A binder for this site on the DUF4440 domain-containing protein from Longimonas has to cover greasy side chains spread over a helix, strands and loops, while accommodating the charged and polar groups among them. Burying hydrocarbon is generally favorable, but a polar group stripped of its water needs a new partner.

The target sequence is: MVPCHVHLRNNRFQSNIPSMRNRTHQAAWMLLLLILATGAAPSTTRAQDSSEAVEAVRNAEEEMRQAIVEGDLQTLEQLWQPDFIVNAPRNVVVPNRQAVLEVFQAGIASYSHYAQTRDTIRVQGNRAVVMGSESVRPDGNEAPHAGQTVHRRYTHVWEATDEGWRLAVRHAHIAQVEMD

The starting design, a 66-residue minibinder, is: MKYEDMTPEEKALHKVLMGFLKEAHRQYKALYGADDPDTQRIQEYLDDPDVSNDELIALLSEFYQV

Predicted complex (target, then binder):
């Protein structure tokens, strides 16, 4: 009967089996995976939603651009928040969606060309900021610069809604009017 | 064309255009004062009871590029 101490150490080694720690580590890994699947889902979802949200905002920007050129007021109404406000490039504020729609509907603004480059699209939660430049050609017979290319810088603030991304704020300023 | 000779649709448009012009005047007067050349130019159109819709659209297009 060799020392009980040797048997105890063998038992202690068996009691301290790495498999018991491995099971504990497996449980910690399963808990981490569950937390990542459930608790990190908001963080992972936010990161993936931000990537998808950037593309959704880019698509809304392009849809708006096309609707302006086509005079598609129904699409513009759907893309704009009821309280949509414009800090316009000629030093006036247009205070809501109805007023901006009326600017187009009355023929005060109309464009035969409207191209945009979007330098920045930044999404944070339910808001997105777009900054870019645009080149436009006013086409109303009475419009200033009619037939000329006007270059503007702009900022848009979009809001996520149950109906999609809707534009809440626009600022634009004239950077250059092309010479004939 | 005089205001009284406008169709109902032209009169409705005229009211909308005059509304925009009144608001542009209010904003410009607040920013630049009554003696500012653009404020005075807007005032001249506001004071013309027979200004045409085409003339109003032309002036408003200078201010309401969006």
């Amino acid at each position: 009967m060799v020392p009980c101490h040797v048997h105890l150490r063998n038992n202690r080694f068996q009691s301290n089996i790495p498999s018991m720690r491995n099971r504990t580590h497996q449980a910690a890994w399963m808990l981490l995976l569950l937390i990542l699947a459930t608790g990190a889902a908001p963080s992972t979802t936010r990161a993936q939603d931000s990537s998808e949200a950037v593309e959704a905002v880019r698509n809304a920007e392009e849809e708006m651009r096309q609707a302006i050129v086509e005079g598609d007021l129904q699409t513009l109404e759907q893309l704009w928040q009821p309280d949509f406000i414009v800090n316009a490039p000629r030093n006036v504020v247009v205070p809501n969606r109805q007023a901006v729609l009326e600017v187009f509907q009355a023929g005060i603004a109309s464009y035969s060309h409207y191209a945009q480059t979007r330098d920045t699209i930044r999404v944070q939660g339910n808001r997105a900021v777009v900054m870019g430049s645009e080149s436009v050609r006013p086409d109303g017979n009475e419009a200033p610069h009619a037939g000329q290319t006007v270059h503007r810088r702009y900022t848009h603030v979009w809001e996520a809604t149950d109906e999609g991304w809707r534009l809440a704020v626009r600022h634009a300023h004239i950077a250059q009017v092309e010479m004939d | 064309m005089k205001y009284e000779d406008m169709t109902p649709e032209e009169k409705a448009l005229h009211k909308v255009l005059m509304g925009f012009l009144k608001e542009a005047h209010r904003q410009y007067k607040a920013l630049y004062g009554a003696d500012d050349p653009d404020t005075q130019r807007i005032q001249e159109y506001l004071d013309d009871p027979d200004v045409s819709n085409d003339e109003l659209i032309a002036l408003l297009s200078e201010f309401y590029q969006v």

All structures and outcomes here are computed predictions, with no experiment behind them. Mutations are always in the binder, and residues numbered above 66 belong to the target.

At the start, the binder's first helix lays F20 against the target's A99, E102, V103 and I108, while Q27, Y28 and Y32 hydrogen-bond along target residues 90 to 93. The third helix brings L60 to the target's I108, and the tail residues Y64 and V66 cover a valine-rich patch.

For the binder carrying V16R/K22Y/A58S, predicted association with the target is favored over the starting design. Neither R16 nor Y22 holds a steady contact, and S58 only grazes the target's E142, which alanine rested against. Elsewhere, binder D38 gains a salt bridge to the target's R90, and Q65 a hydrogen bond to the backbone of I108. No single mutation can be credited, and all three carry forward as the running best.

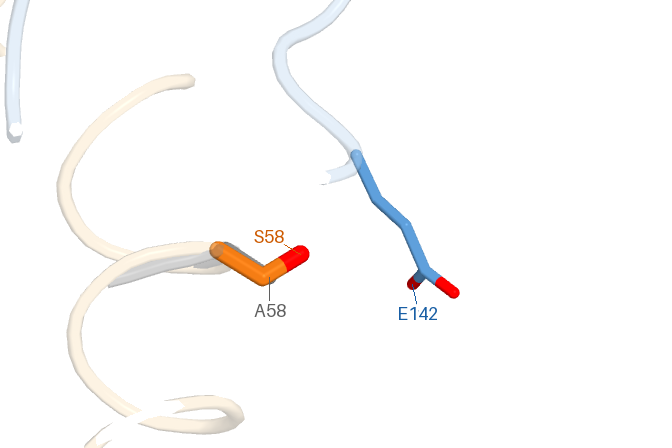
A58S beside the target's E142, with the old side chain gray, the new one orange and target residues blue. The close-ups each come from a single predicted structure, whose polar contacts are dashed; the discussion ignores those that don't recur across predictions.

Under the E4S mutant, interaction with the target is expected to be essentially unaffected. Neither side chain engages the target from this loop near the N-terminus, and E4 stays.

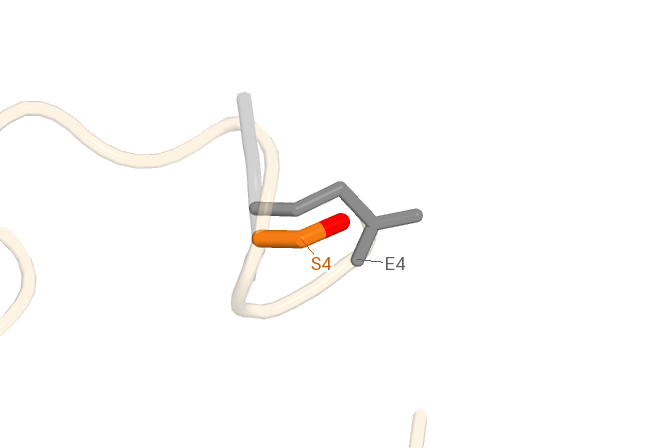
E4S, with no target residue close enough to draw.

Modelled engagement of the target by the S61A mutant persists about unchanged. Serine, in the third helix, brushes the target's I108 and E142 to P144, whereas alanine settles against A143. The hydroxyl seems dispensable, but removing it brings no clear gain, so serine stays.

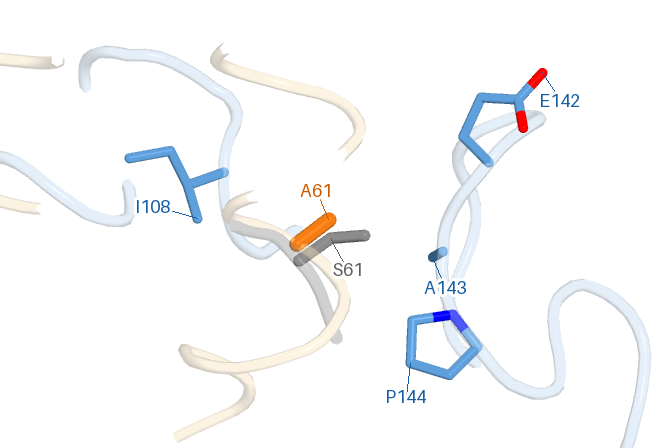
S61A with the target's I108, E142, A143 and P144.

With L13F/L31I/V66A, predicted binding worsens sharply. F13 makes fuller contact with the target's A106, and I31 skims N91 as leucine did. A66 keeps the target's F104 but loses V86 and the backbone hydrogen bonds to Y111 and R170, and the binder shifts position. A weakened tail anchor is a plausible cause, though V66A is not tested alone.

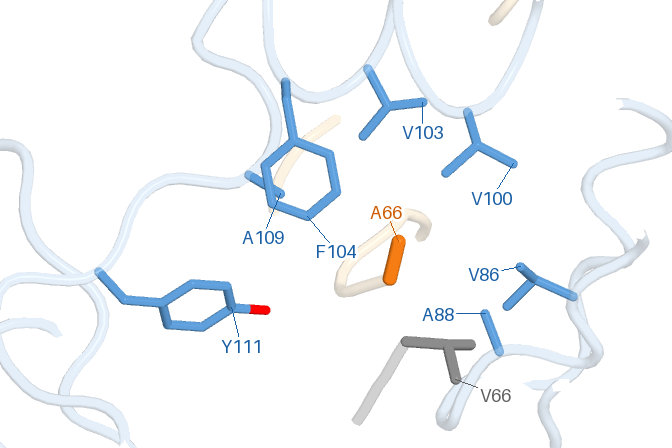
V66A among target residues including V86, F104 and Y111.

Swap in F20L and the design ends up a stronger binder in the prediction. Leucine keeps the target's A99 and E102 but gives up V103 and I108. Binder I57 and S61 now lean on I108 as L17 and Y64 leave it, Y28 nestles against N91, and the D38 salt bridge disappears. The smaller side chain may let the helices seat more comfortably. This mutant becomes the running best.

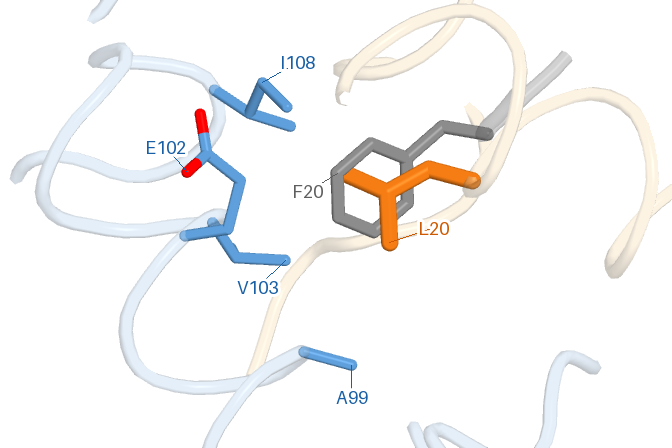
F20L with the target's A99, E102, V103 and I108.

If L60F is made, the binder is predicted to bind far worse. Leucine sits against the target's I108, while the phenylalanine mutant cannot be placed reliably on the target. Both residues are hydrophobic, so the likely problem is fitting a larger, rigid ring.

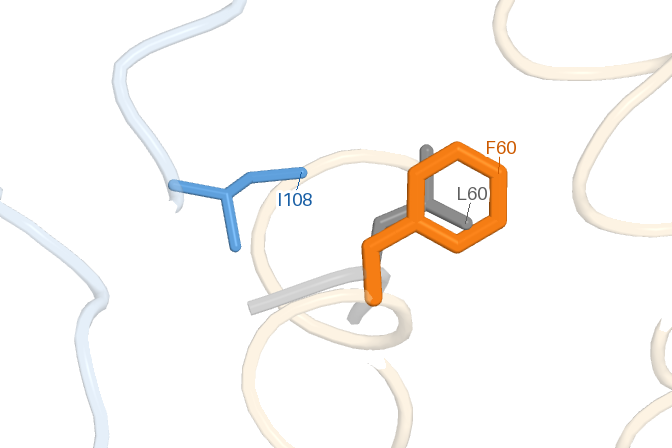
L60F beside the target's I108.

For the binder carrying Q65I/V66D, predicted association is strongly disfavored relative to the running best. I65 touches the target's I108 and A109 but cannot make glutamine's hydrogen bond to the I108 backbone. D66 gains a salt bridge with the target's R152 while abandoning V86, V103 and F104. The charge pair apparently cannot repay the combined losses.

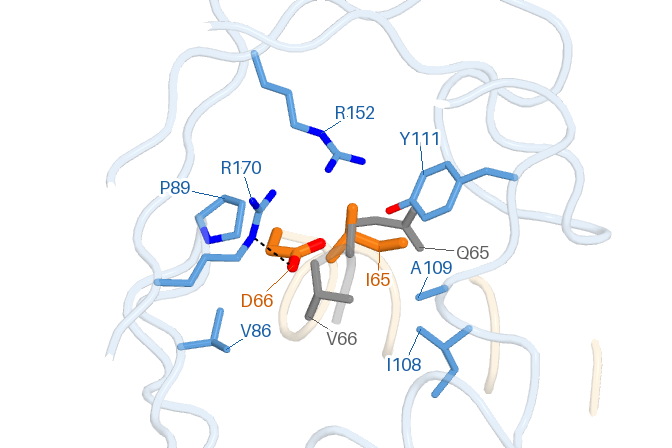
Q65I/V66D with target residues including V86, I108, A109 and R152.

Under the H25R/S61A mutant, interaction should be about unaffected, by the prediction. Position 25, in the first helix, has no lasting target contact with either residue. A61 keeps the target's I108 but loses A143 and serine's hydrogen bond to the E142 backbone, while binder Y28 gains one to the N91 backbone. Neither mutation is kept from this mutant.

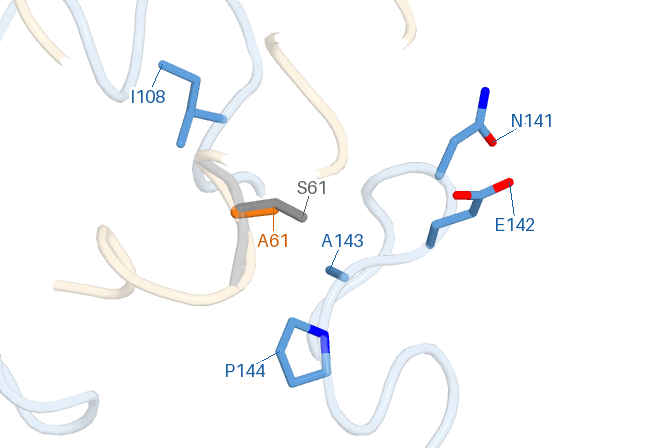
S61A with the target's I108 and N141 to P144.

Computed engagement by the E23Y/F63N mutant wanes drastically, leaving no trustworthy bound arrangement. E23 only skirted the target's P95, whereas F63, in the third helix, covered V92. Replacing that ring with a small polar amide is the likelier culprit, although the tyrosine may contribute.

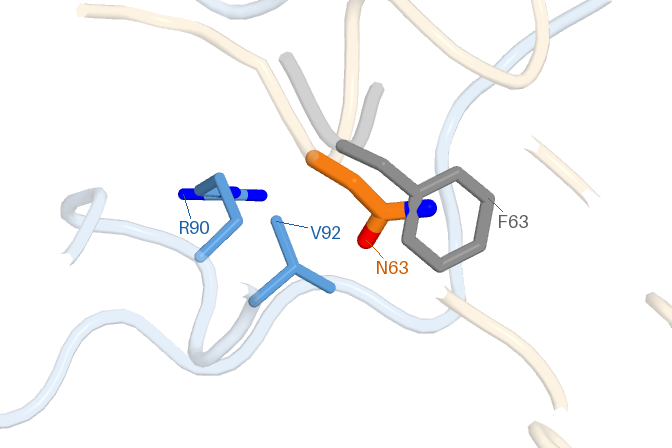
F63N near the target's R90 and V92.

With Y64N, predicted binding worsens severely. The tyrosine spans the target's V92, V94 and V103, and without it no dependable complex emerges. Asparagine is probably too short and polar to cover these valines, and here the mutation is tested alone.

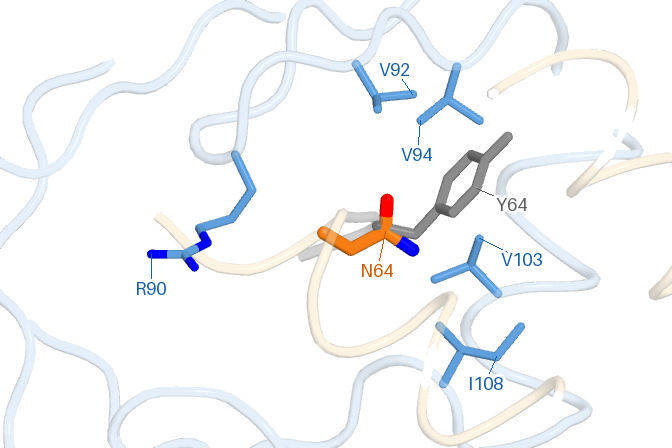
Y64N laid onto the earlier design's pose, with target residues including V92, V94 and V103.

Swap in S61N/Q65M and the modelled result is a much weaker binder. N61 hydrogen-bonds to the target's I108 backbone in place of E142. M65 touches the target's R90 and I174 but loses glutamine's bond to I108, and neighboring V66 trades its backbone bond to Y111 for one to R170. Both mutants that make position 65 nonpolar fare badly, which suggests the amide matters, though each carries another mutation.

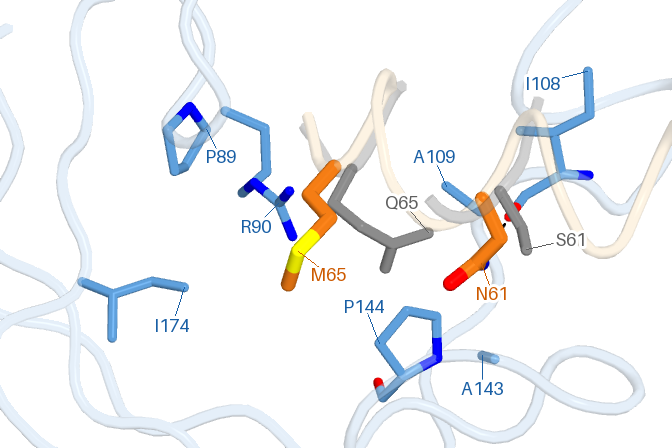
S61N/Q65M with target residues including R90, I108, A143 and I174.

If V66M is made, the binder is expected to bind about equally well. Methionine preserves valine's contacts with the target's V86, V103 and F104, reaches V94, and adds a backbone hydrogen bond to Y114. Binder Q65 switches its bond from I108 to Y111. The patch seems to accept a longer, flexible side chain without rewarding it, so valine stays.

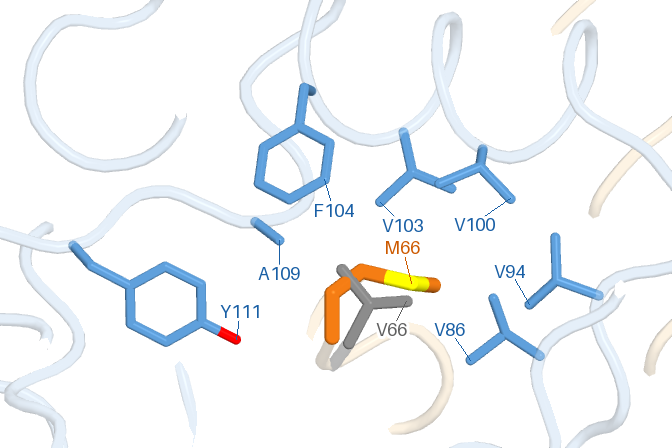
V66M among target residues including V86, V94, V103 and F104.

For the binder carrying H25R/D38I, predicted association is favored over the running best. Neither position holds a steady target contact before or after. Elsewhere, binder Y28 gains hydrogen bonds to the backbone and side chain of the target's N91, while contacts with E142 and P144 fall away. H25R brought no gain alongside S61A, hinting at D38I in the second helix, but neither is isolated and any effect is presumably indirect. Both carry forward.

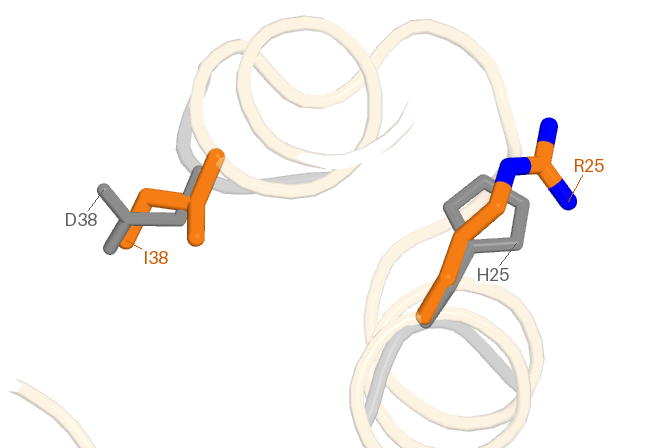
H25R/D38I, with no target residue close enough to draw.

Under the R16Q/L60A/F63K mutant, interaction is predicted to be heavily disfavored, and no reliable placement is found. R16 by now forms a salt bridge with the target's E102, which neutral glutamine cannot reproduce. Alanine shrinks the cover over the target's I108, and lysine puts a charge where F63 met V92. Any of these could be responsible.

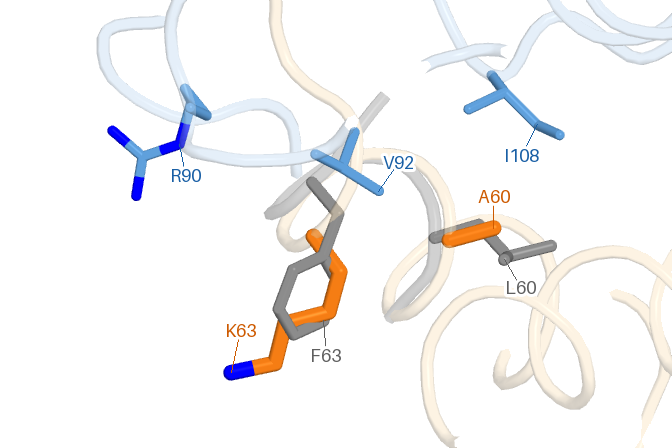
L60A/F63K laid onto the earlier design's pose, with the target's R90, V92 and I108.

Predicted engagement by the Y28Q/S61E/E62Q mutant wanes. Q28 retains the hydrogen bond to the target's N91 backbone but loses tyrosine's other contacts there. E61 and Q62 add backbone bonds along the target's E142 and A143, while binder I57 leaves I108 and F63 leaves V92. More contact with that loop does not appear to offset the losses.

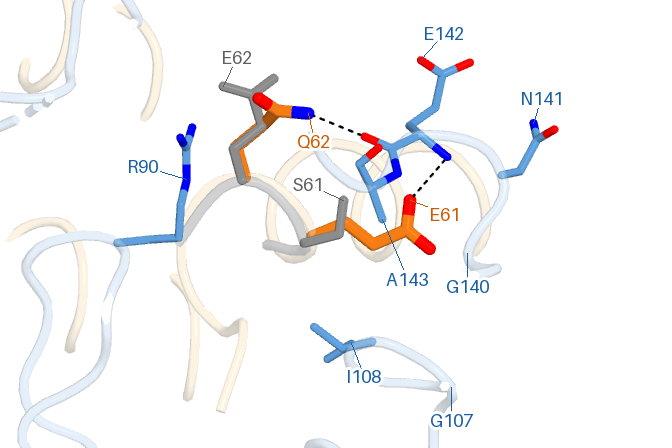
S61E/E62Q with target residues including R90, I108, E142 and A143.

With A24E/I57M/E62D, modelled binding worsens greatly, and the complex is no longer well defined. A24 lay just at the edge of the target's V92, I57 rested on I108, and E62 bonded through its backbone to R90. A carboxylate crowded beside V92 could be costly, but the three effects cannot be separated.

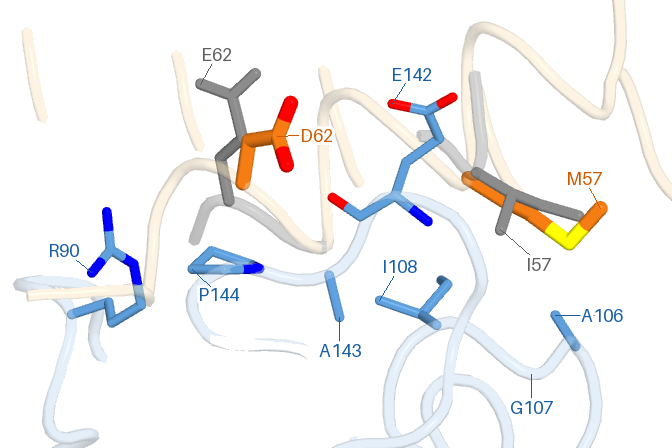
I57M/E62D laid onto the earlier design's pose, with target residues including R90 and I108.

Swap in Q27F/L60M/V66L and the prediction is a far weaker binder, with no convincing bound position. Phenylalanine cannot supply Q27's hydrogen bond to the target's V93 backbone. The other mutations keep hydrophobic character but alter the shapes meeting the target's I108 and F104, so the cause remains open.

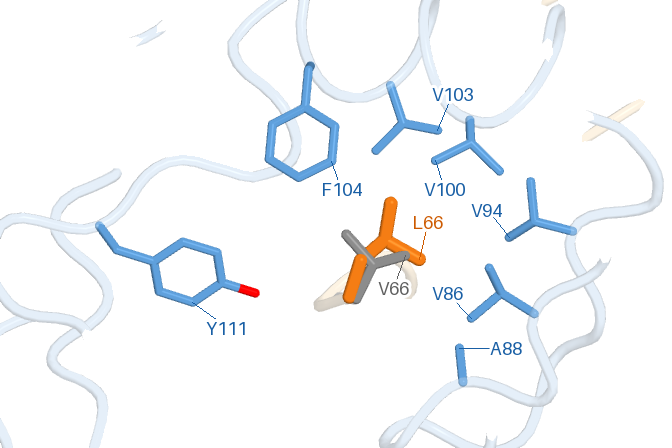
V66L among target residues including V86, V103 and F104.

The best design overall carries V16R/F20L/K22Y/H25R/D38I/A58S. It is predicted to bind far better than the start, with a confidently modelled interface.

Its sequence is: MKYEDMTPEEKALHKRLMGLLYEARRQYKALYGADDPITQRIQEYLDDPDVSNDELISLLSEFYQV

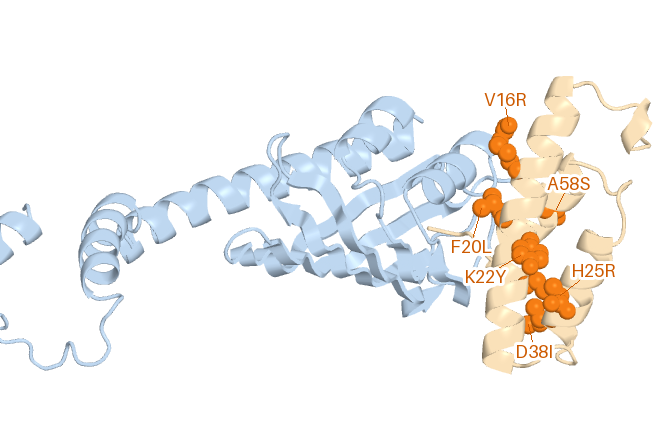
The final complex, with the target pale blue, the binder pale orange and side chains that differ from the start as orange spheres.

The predictions favor closely fitted hydrophobic cover. The clearest evidence comes from single mutations in the binder: a large ring at 64 over the target's V92, V94 and V103, leucine rather than phenylalanine at 60 against I108, and leucine again at 20 against A99 and E102. Binder L17 and I57 help surround I108, F63 covers V92, and valine or methionine at 66 meets F104.

Around these, the favored design places polar partners, whose individual value is less certain. Binder Q27 bonds to the target's V93 backbone, Y28 and Y32 to N91, and Q65 to I108 and Y111, while R16 pairs with E102. Serine or alanine suffices at 61. The predictions argue against extra bulk at 60, small polar or charged replacements at 63, 64 and 66, and trading established contacts for a salt bridge to the target's R152 or more hydrogen bonds to its E142 loop.